The target is a Sel1 repeat family protein from Gammaproteobacteria.

Target sequence: MKLSREKIAEKAEEIFFQQSLAEDGDPEAQNILGAKLASGNFVEKDEFGGLYWYCQALKKGYVNAKWNAGSMFLKGDGGVPKNTELAMMLIEEAAEEGDNGASHFLSICYAKGGYGKEVDIESSNFWREKASSGCESQEYGKQIDLESLIDIKLVKPAVKLKSELAEALKE

Starting minibinder sequence: SKEQRKIFDENYDKIFDEMMALVHEEGVDPEDIDIEDFKPEGLTDDQKLQIQIDFLNFVKFQRDIDNGDF

Predicted complex (target, then binder):
């Protein structure tokens, strides 16, 4: 679907604002900026740059960043090394702390047998129901210094609006 | 906020399950599914993005498990 110039301008302003908040240390903004970069949502896709911002959010214990970073280590795309062991550590902690995505992921691991889990239908049901309840979810949990756990150096990315959207604003 | 997080938690599974139904029941390519088509009232754009990302990852990881690619 083609966006209007006005809608594109609105999204660009939103991204600039979120970048400003992330640079000021807001963990929610850091996680959001990470997600936009990792997915290419209105910005040029940069999975490695997304991991940089997830890393900053993890220093504050932002729970959703554990699931988001863990997912990146499971995939190993965009310059992020595949590291299933680190991924599962992050994901399991996020699930214990109430992250919906992490809980859904553990549910399928136990339902089908995967990522070091043997089939266990009772555990699968537990994680599926925990994902649904919302009662025990946490926005913040255990702080993680991800840089101490990986061999690569994370570098603050440049955030660039997708080129076709940037051209639309010049008119 | 606590209220915004409660809205997120209450709507997550409903929207997630509807998106999964399109994949499994109608064979829609997960990449072609747009969360806005499910009228996610009360969710912020950033919450909607997160649900969309989680959905895409879940489909990928479920397929990887089914194929033994883990």
């Amino acid at each position: 679907m083609k966006l209007s110039r006005e809608k594109i301008a609105e999204k660009a302003e939103e991204i600039f604002f979120q970048q400003s908040l992330a640079e000021d240390g807001d963990p929610e903004a850091q996680n959001i900026l990470g997600a936009k970069l990792a997915s290419g949502n209105f910005v040029e896709k940069d999975e490695f740059g997304g991991l940089y911002w997830y890393c900053q959010a993890l220093k504050k214990g932002y729970v959703n960043a554990k699931w988001n970073a863990g997912s990146m280590f499971l995939k190993g795309d965009g310059g992020v090394p595949k590291n299933t062991e680190l991924a599962m550590m992050l994901i399991e902690e996020a699930a214990e702390e109430g992250d919906n995505g992490a809980s859904h992921f553990l549910s399928i691991c136990y339902a089908k047998g995967g990522y070091g889990k043997e089939v266990d239908i009772e555990s699968s049901n537990f994680w599926r129901e925990k994902a649904s309840s919302g009662c025990e979810s946490q926005e913040y949990g255990k702080q993680i210094d991800l840089e101490s756990l990986i061999d690569i150096k994370l570098v603050k990315p440049a955030v660039k609006l997708k080129s076709e959207l940037a051209e639309a604003l010049k008119e | 906020s606590k209220e915004q997080r409660k809205i997120f938690d209450e709507n997550y599974d409903k929207i997630f399950d509807e998106m999964m139904a399109l994949v499994h029941e109608e064979g829609v390519d997960p990449e072609d599914i747009d969360i806005e088509d499910f009228k996610p009232e009360g969710l912020t754009d950033d919450q909607k993005l997160q649900i969309q990302i989680d959905f895409l990852n879940f489909v990928k990881f479920q397929r990887d498990i089914d194929n033994g690619d883990f």

All structures and effects on binding described here are computed, and none has been measured in an experiment.

The first mutant combines D45T and F61R, and the predicted call is far worse than the starting design, our baseline. Both positions lie on the binder's second helix. Asp45 forms a salt bridge with target Lys11, while Phe61 nestles among target Trp67, Ser71, Leu74, Lys75 and Phe105. The mutant cannot be placed reliably, so its contacts are unknown. A charged arginine probably suits that largely nonpolar pocket poorly, but removing the salt bridge may also matter. Neither change is kept.

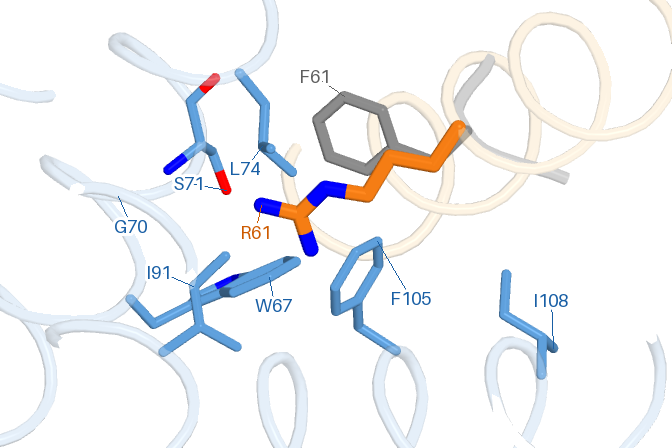
F61R laid onto the baseline's pose near target Trp67, Leu74 and Phe105, with the old side chain gray, the new one orange and target residues blue. Each close-up shows one of several predicted models, with close polar atoms joined by dashes; the text follows the consensus of the predictions, so the two can differ.

Predicted affinity following Q4E and I7A turns out about the same. These positions on the binder's first helix make no lasting contact with the target before or after the changes, which likely explains why an added charge and a shorter side chain matter so little. The baseline stays.

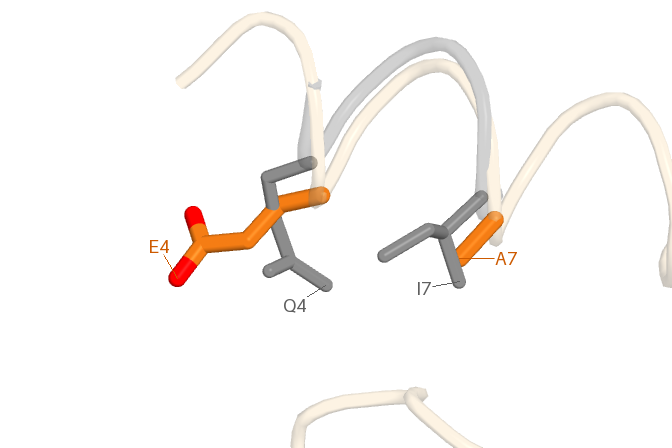
Q4E and I7A, with no target residue close enough to be drawn.

The computed verdict on L49D is that binding holds roughly steady. Leu49, on the binder's second helix, rests against target Ala35, Lys36 and Asn41. Aspartate only grazes Asn41, and binder Asp46 loses its hydrogen bond to target Gln18. The leucine's packing appears to contribute little, a reminder that a visible contact need not be an important one. The change is not carried forward.

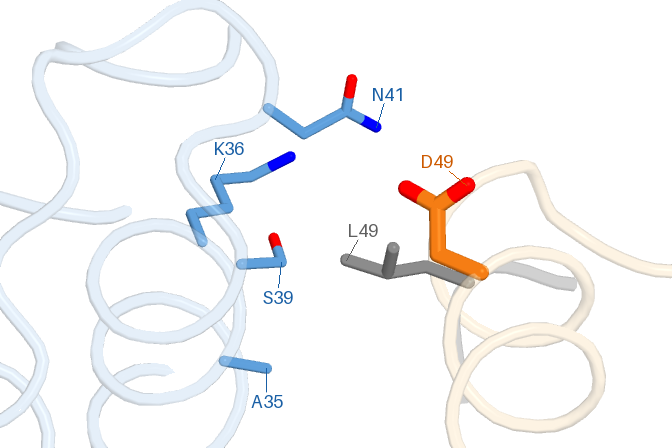
L49D beside target Ala35, Lys36, Ser39 and Asn41.

If I53V and N57H are applied to the binder, binding is expected to go down. On the second helix, Ile53 lies against target Ala35 and Ser39, whereas the shorter valine just reaches Ser39. Binder Asn57 hydrogen-bonds to target Lys75, and histidine trades that bond for contact with target Trp67 and Ser71. Either the thinner packing or the missing bond could be responsible, and both changes are dropped.

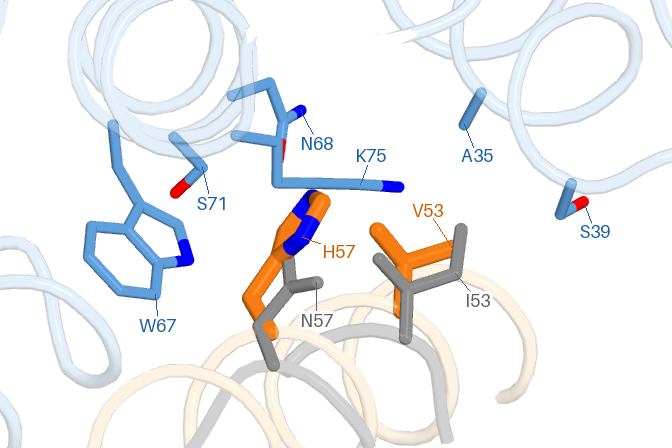
I53V and N57H with target Ala35, Ser39, Trp67, Ser71 and Lys75.

For L49D together with K60D, the predicted call is no real difference. Binder Asp49 now hydrogen-bonds to target Asn41 in place of the leucine's packing. Farther along the second helix, Lys60 leans on target Lys75, but Asp60 finds no stable partner despite its complementary charge. Elsewhere, binder Phe58 gains contact with target Trp67 and Gly101, while binder Asp46, Ile53 and Phe61 lose some of their contacts. Neither replaced side chain seems essential, and the baseline stands.

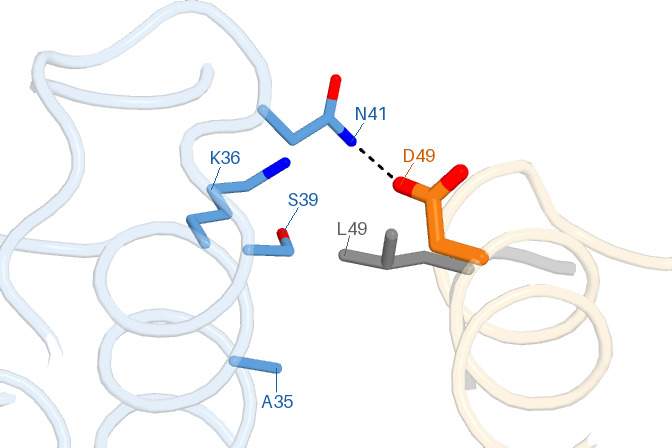
L49D in the double mutant, near target Ala35, Lys36, Ser39 and Asn41.

Modeled affinity following F61S and F70V turns out far lower. Serine removes the ring that fills the pocket around target Leu74 and Phe105. Valine replaces the binder's terminal loop residue, Phe70, which lies over target Gly114 and Tyr115. No dependable bound arrangement emerges for this mutant. Lost aromatic packing is a plausible cause, though the pair cannot show how much each position contributes. Both phenylalanines stay.

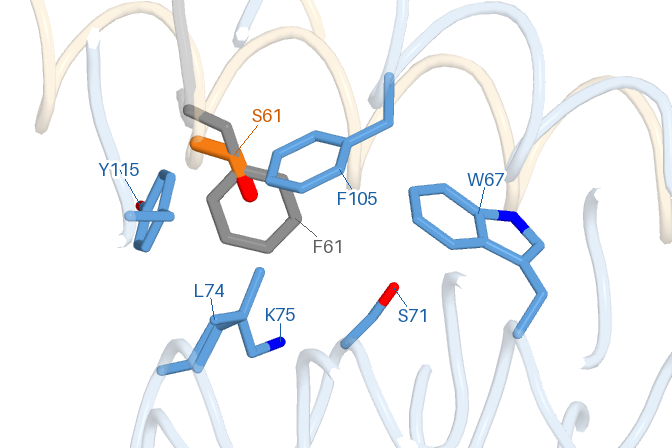
F61S among target Trp67, Ser71, Leu74, Lys75 and Phe105.

The verdict on I65E is that predicted binding worsens sharply. Ile65, late in the binder's second helix, fits against target Ile108, Cys109, Lys112 and Tyr115. Glutamate retains only the contact with Lys112. The binder's first helix suffers too: Tyr12 and Asp13 lose contacts with target His104, and Asp17 loses its salt bridge to target Arg128. The patch around position 65 seems to need a nonpolar partner, even with a lysine at hand. Ile65 is retained.

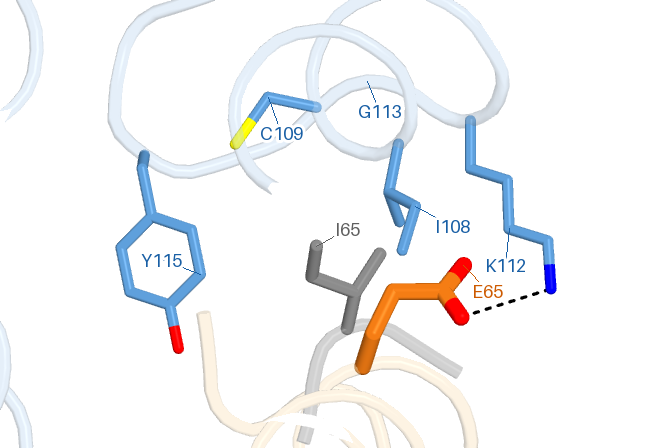
I65E beside target Ile108, Cys109, Lys112 and Tyr115.

If the binder receives Q62E and D66E, binding is predicted to go up. Both second-helix positions face target Lys112. Glu62 keeps the glutamine's contact with that lysine and also reaches target Ile108, while Glu66 preserves the aspartate's packing and salt bridge. Binder Ile65 gains contact with target Gly114. Extra negative charge near the lysine and somewhat broader packing may both help, though neither change is tested alone here. This mutant becomes the baseline.

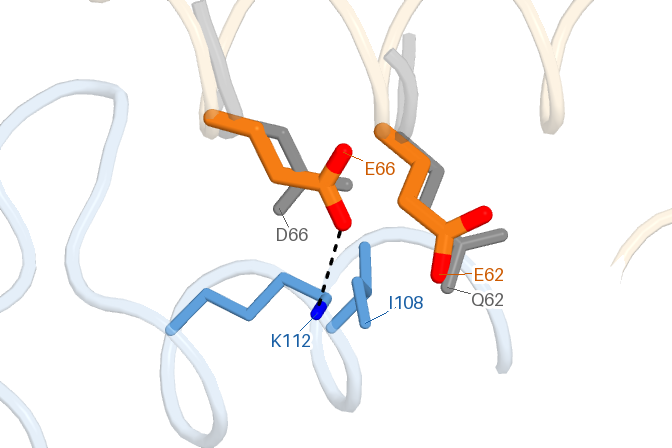
Q62E and D66E next to target Ile108 and Lys112.

For F61A, the computed call is far worse than the new baseline. Where the binder's phenylalanine touches target Trp67, Ser71, Leu74, Lys75 and Phe105, alanine reaches only Phe105. A contact gained between binder Gln50 and target Asn64 does not make up for it. Because this change comes alone, it isolates the importance of Phe61: a methyl group presumably leaves most of the pocket empty. The change is discarded.

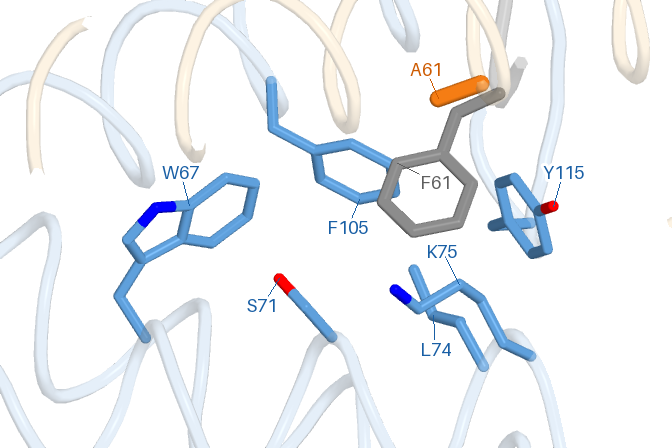
F61A among target Trp67, Ser71, Leu74, Lys75 and Phe105.

Predicted affinity following N11Q and D13L turns out higher. Both sit on the binder's first helix, where position 11 has no consistent target contact with either side chain. Asp13 hydrogen-bonds to target His104 and Ser132 and forms a salt bridge with Arg128. Leucine instead presses against those same residues and target Ala131. Binder Arg5, Phe8 and Asp9 also gain contacts around target Gly98 and Asn100, while some second-helix packing is lost.

The contacts suggest D13L as the likelier contributor, without proving it. Polar residues offer carbon surfaces too, and leucine can cover them without the cost of stripping water from a charge. Both changes join the baseline.

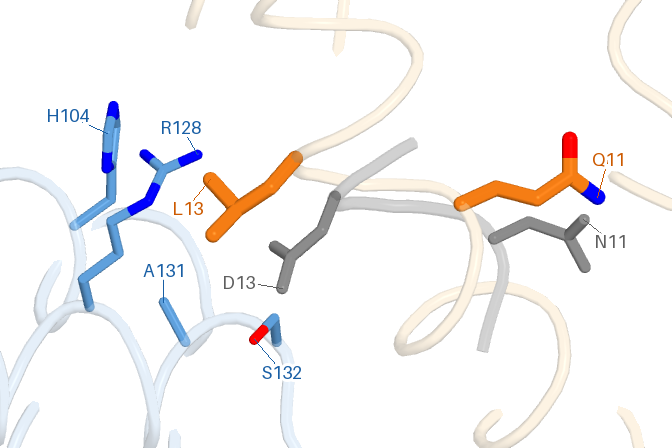
D13L and N11Q, shown with target His104, Arg128, Ala131 and Ser132.

The modeled verdict on F16I is improved binding. Phe16, on the binder's first helix, sits against target His104, which isoleucine only brushes. Meanwhile, binder Phe58 gains contact with target Gly101, and binder Asp45 is no longer close to the like charge of target Glu14. The local contacts do not explain the gain, although a smaller side chain might let its neighbors settle better. Ile16 is carried forward.

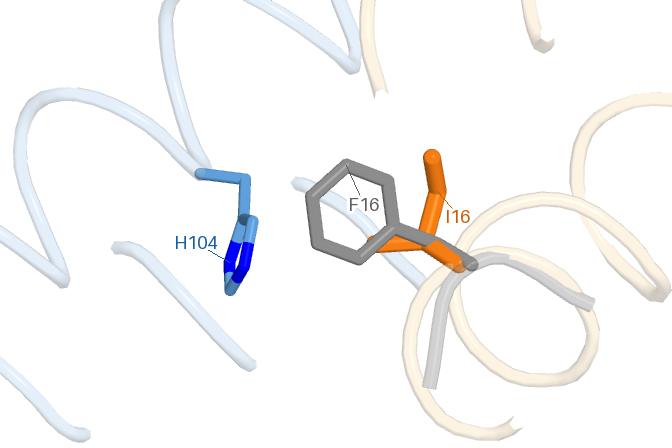
F16I beside target His104.

If F58L is applied to this baseline, predicted binding stays about flat. On the binder's second helix, Phe58 meets target Trp67, Gly101, His104, Phe105 and Ile108. Leucine keeps all of these except Gly101, whose backbone gains a hydrogen bond from binder Tyr12. A sizable hydrophobic side chain apparently serves here even without a ring. The baseline keeps Phe58.

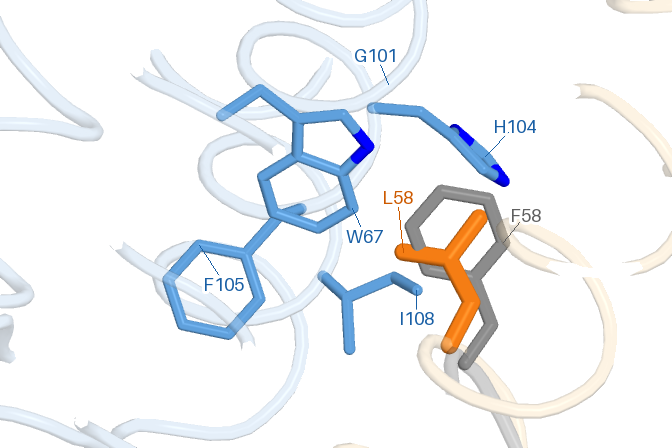
F58L among target Trp67, Gly101, His104, Phe105 and Ile108.

For F8L with E66D, the predicted call is essentially no difference. Phe8, on the binder's first helix, rests on target Asn100. Leucine hardly reaches it, and binder Arg5 loses its hydrogen bond to the same residue. At binder position 66, aspartate maintains the salt bridge to target Lys112, suggesting that charge matters more there than length. Neither change is adopted.

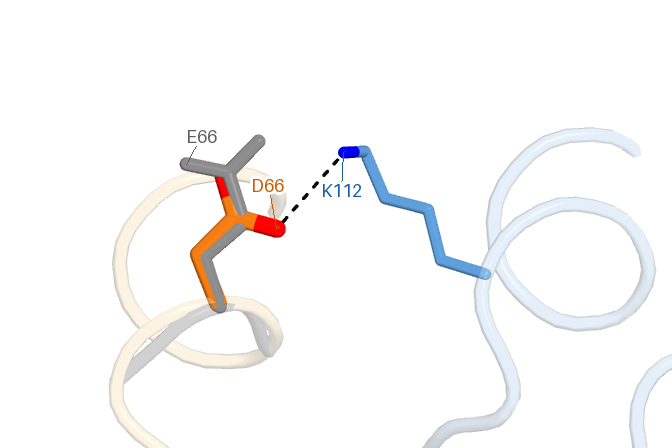
E66D next to target Lys112.

Computed affinity following F58W and F61H turns out much lower. Binder Trp58 preserves the phenylalanine's contacts and adds a hydrogen bond to target His104. Binder His61 still touches target Leu74 and Phe105 but loses Ser71 and Lys75. Nearby, binder Glu62 exchanges its packing for a salt bridge with target Lys112. Given the result for F61A, the smaller, more polar histidine is the main suspect, though the tryptophan's bulk may contribute. The baseline is unchanged.

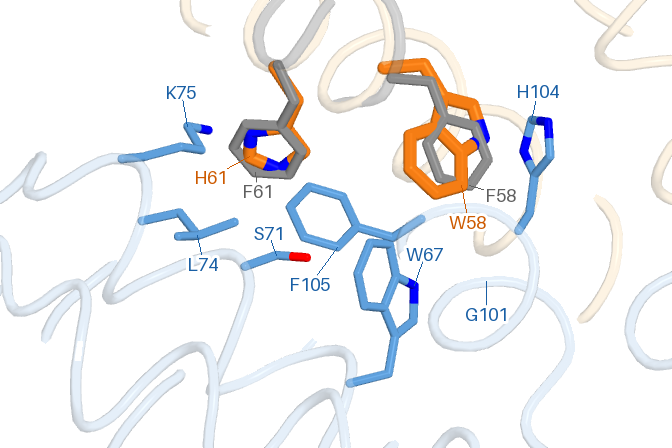
F58W and F61H with target Trp67, Ser71, Leu74, Lys75, His104 and Phe105.

The verdict on F58Y is roughly steady predicted binding. The binder's tyrosine keeps the ring contacts with target Trp67, His104, Phe105 and Ile108, and it hydrogen-bonds to the backbone of Gly101 where phenylalanine simply touches that residue. The new bond may only repay the cost of taking a hydroxyl group out of water. Phe58 remains.

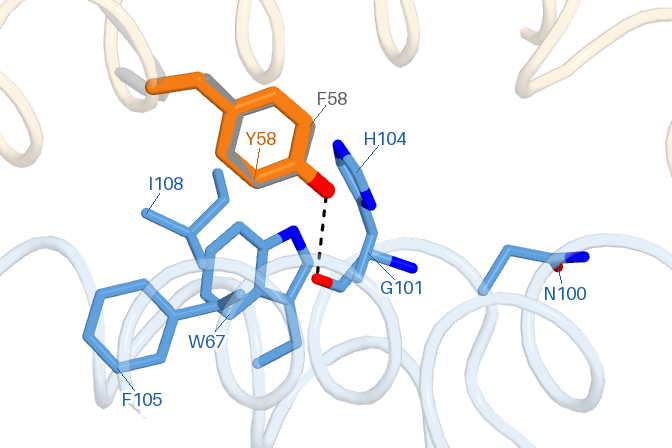
F58Y among target Trp67, Gly101, His104, Phe105 and Ile108.

If L49E is made in the binder, binding is expected to stay about level. Glutamate replaces the leucine's packing against target Ala35, Lys36 and Asn41 with a salt bridge to Lys36 and a hydrogen bond to target Ser39. As with aspartate, the site seems to accept polar or nonpolar chemistry without much preference. Leu49 stays.

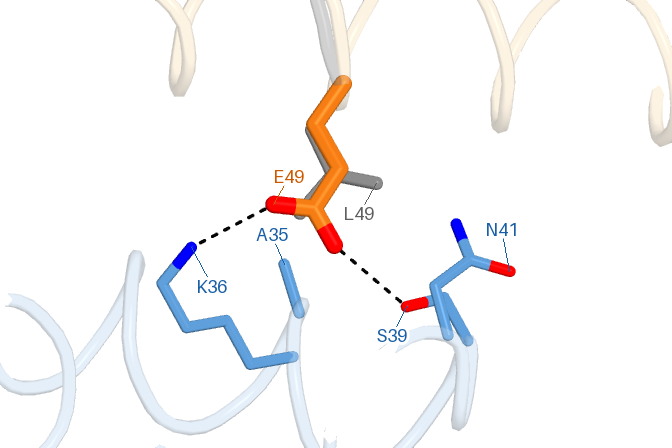
L49E beside target Ala35, Lys36, Ser39 and Asn41.

For Q11N with F70Q, the computed call is no appreciable difference. Binder position 11 again makes no lasting contact. In the terminal loop, Gln70 lies against target Gly114 and Tyr115 as phenylalanine does, and adds backbone-mediated hydrogen bonds with target Thr84 and Tyr115. The backbone of binder Asp69 also bonds to target Lys82. These polar contacts may simply offset the loss of the ring, and neither change is kept.

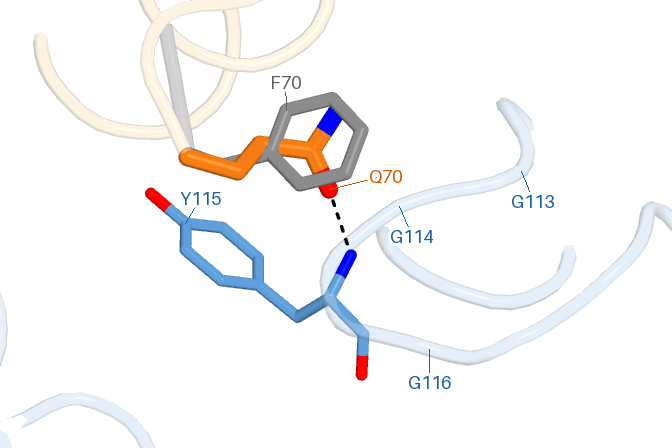
F70Q near target Gly113, Gly114, Tyr115 and Gly116.

The highest-ranked design in the series carries N11Q, D13L, F16I, Q62E and D66E, and its predicted binding is far better than that of the starting design.

Final sequence: SKEQRKIFDEQYLKIIDEMMALVHEEGVDPEDIDIEDFKPEGLTDDQKLQIQIDFLNFVKFERDIENGDF

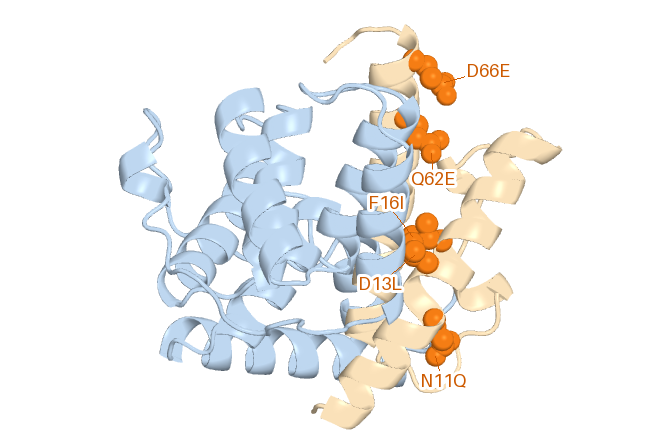
The whole final complex, with the target pale blue, the binder pale orange and the side chains that differ from the start as orange spheres.

Against this target, the predictions favor a binder anchored by hydrophobic side chains on its second helix. The clearest needs are phenylalanine at position 61, in the pocket around target Leu74 and Phe105, and a nonpolar residue such as isoleucine at 65, near target Lys112 and Tyr115. Binder position 58 accepts phenylalanine, leucine or tyrosine. Acidic residues at binder positions 62 and 66 are favored beside target Lys112, with either length apparently serving at 66. On the first helix, the predictions favor isoleucine over phenylalanine at 16, and leucine at 13 against target His104 and Arg128, although that leucine is tested only alongside N11Q.

Binder positions 4, 7, 8, 11, 49, 60 and 70 appear tolerant in the mutants that hold level, and extra hydrogen bonds at 49, 58 or 70 bring no predicted gain. The changes to avoid, according to the predictions, are a small, polar or charged residue at 61, glutamate at 65, and the pairing of valine at 53 with histidine at 57.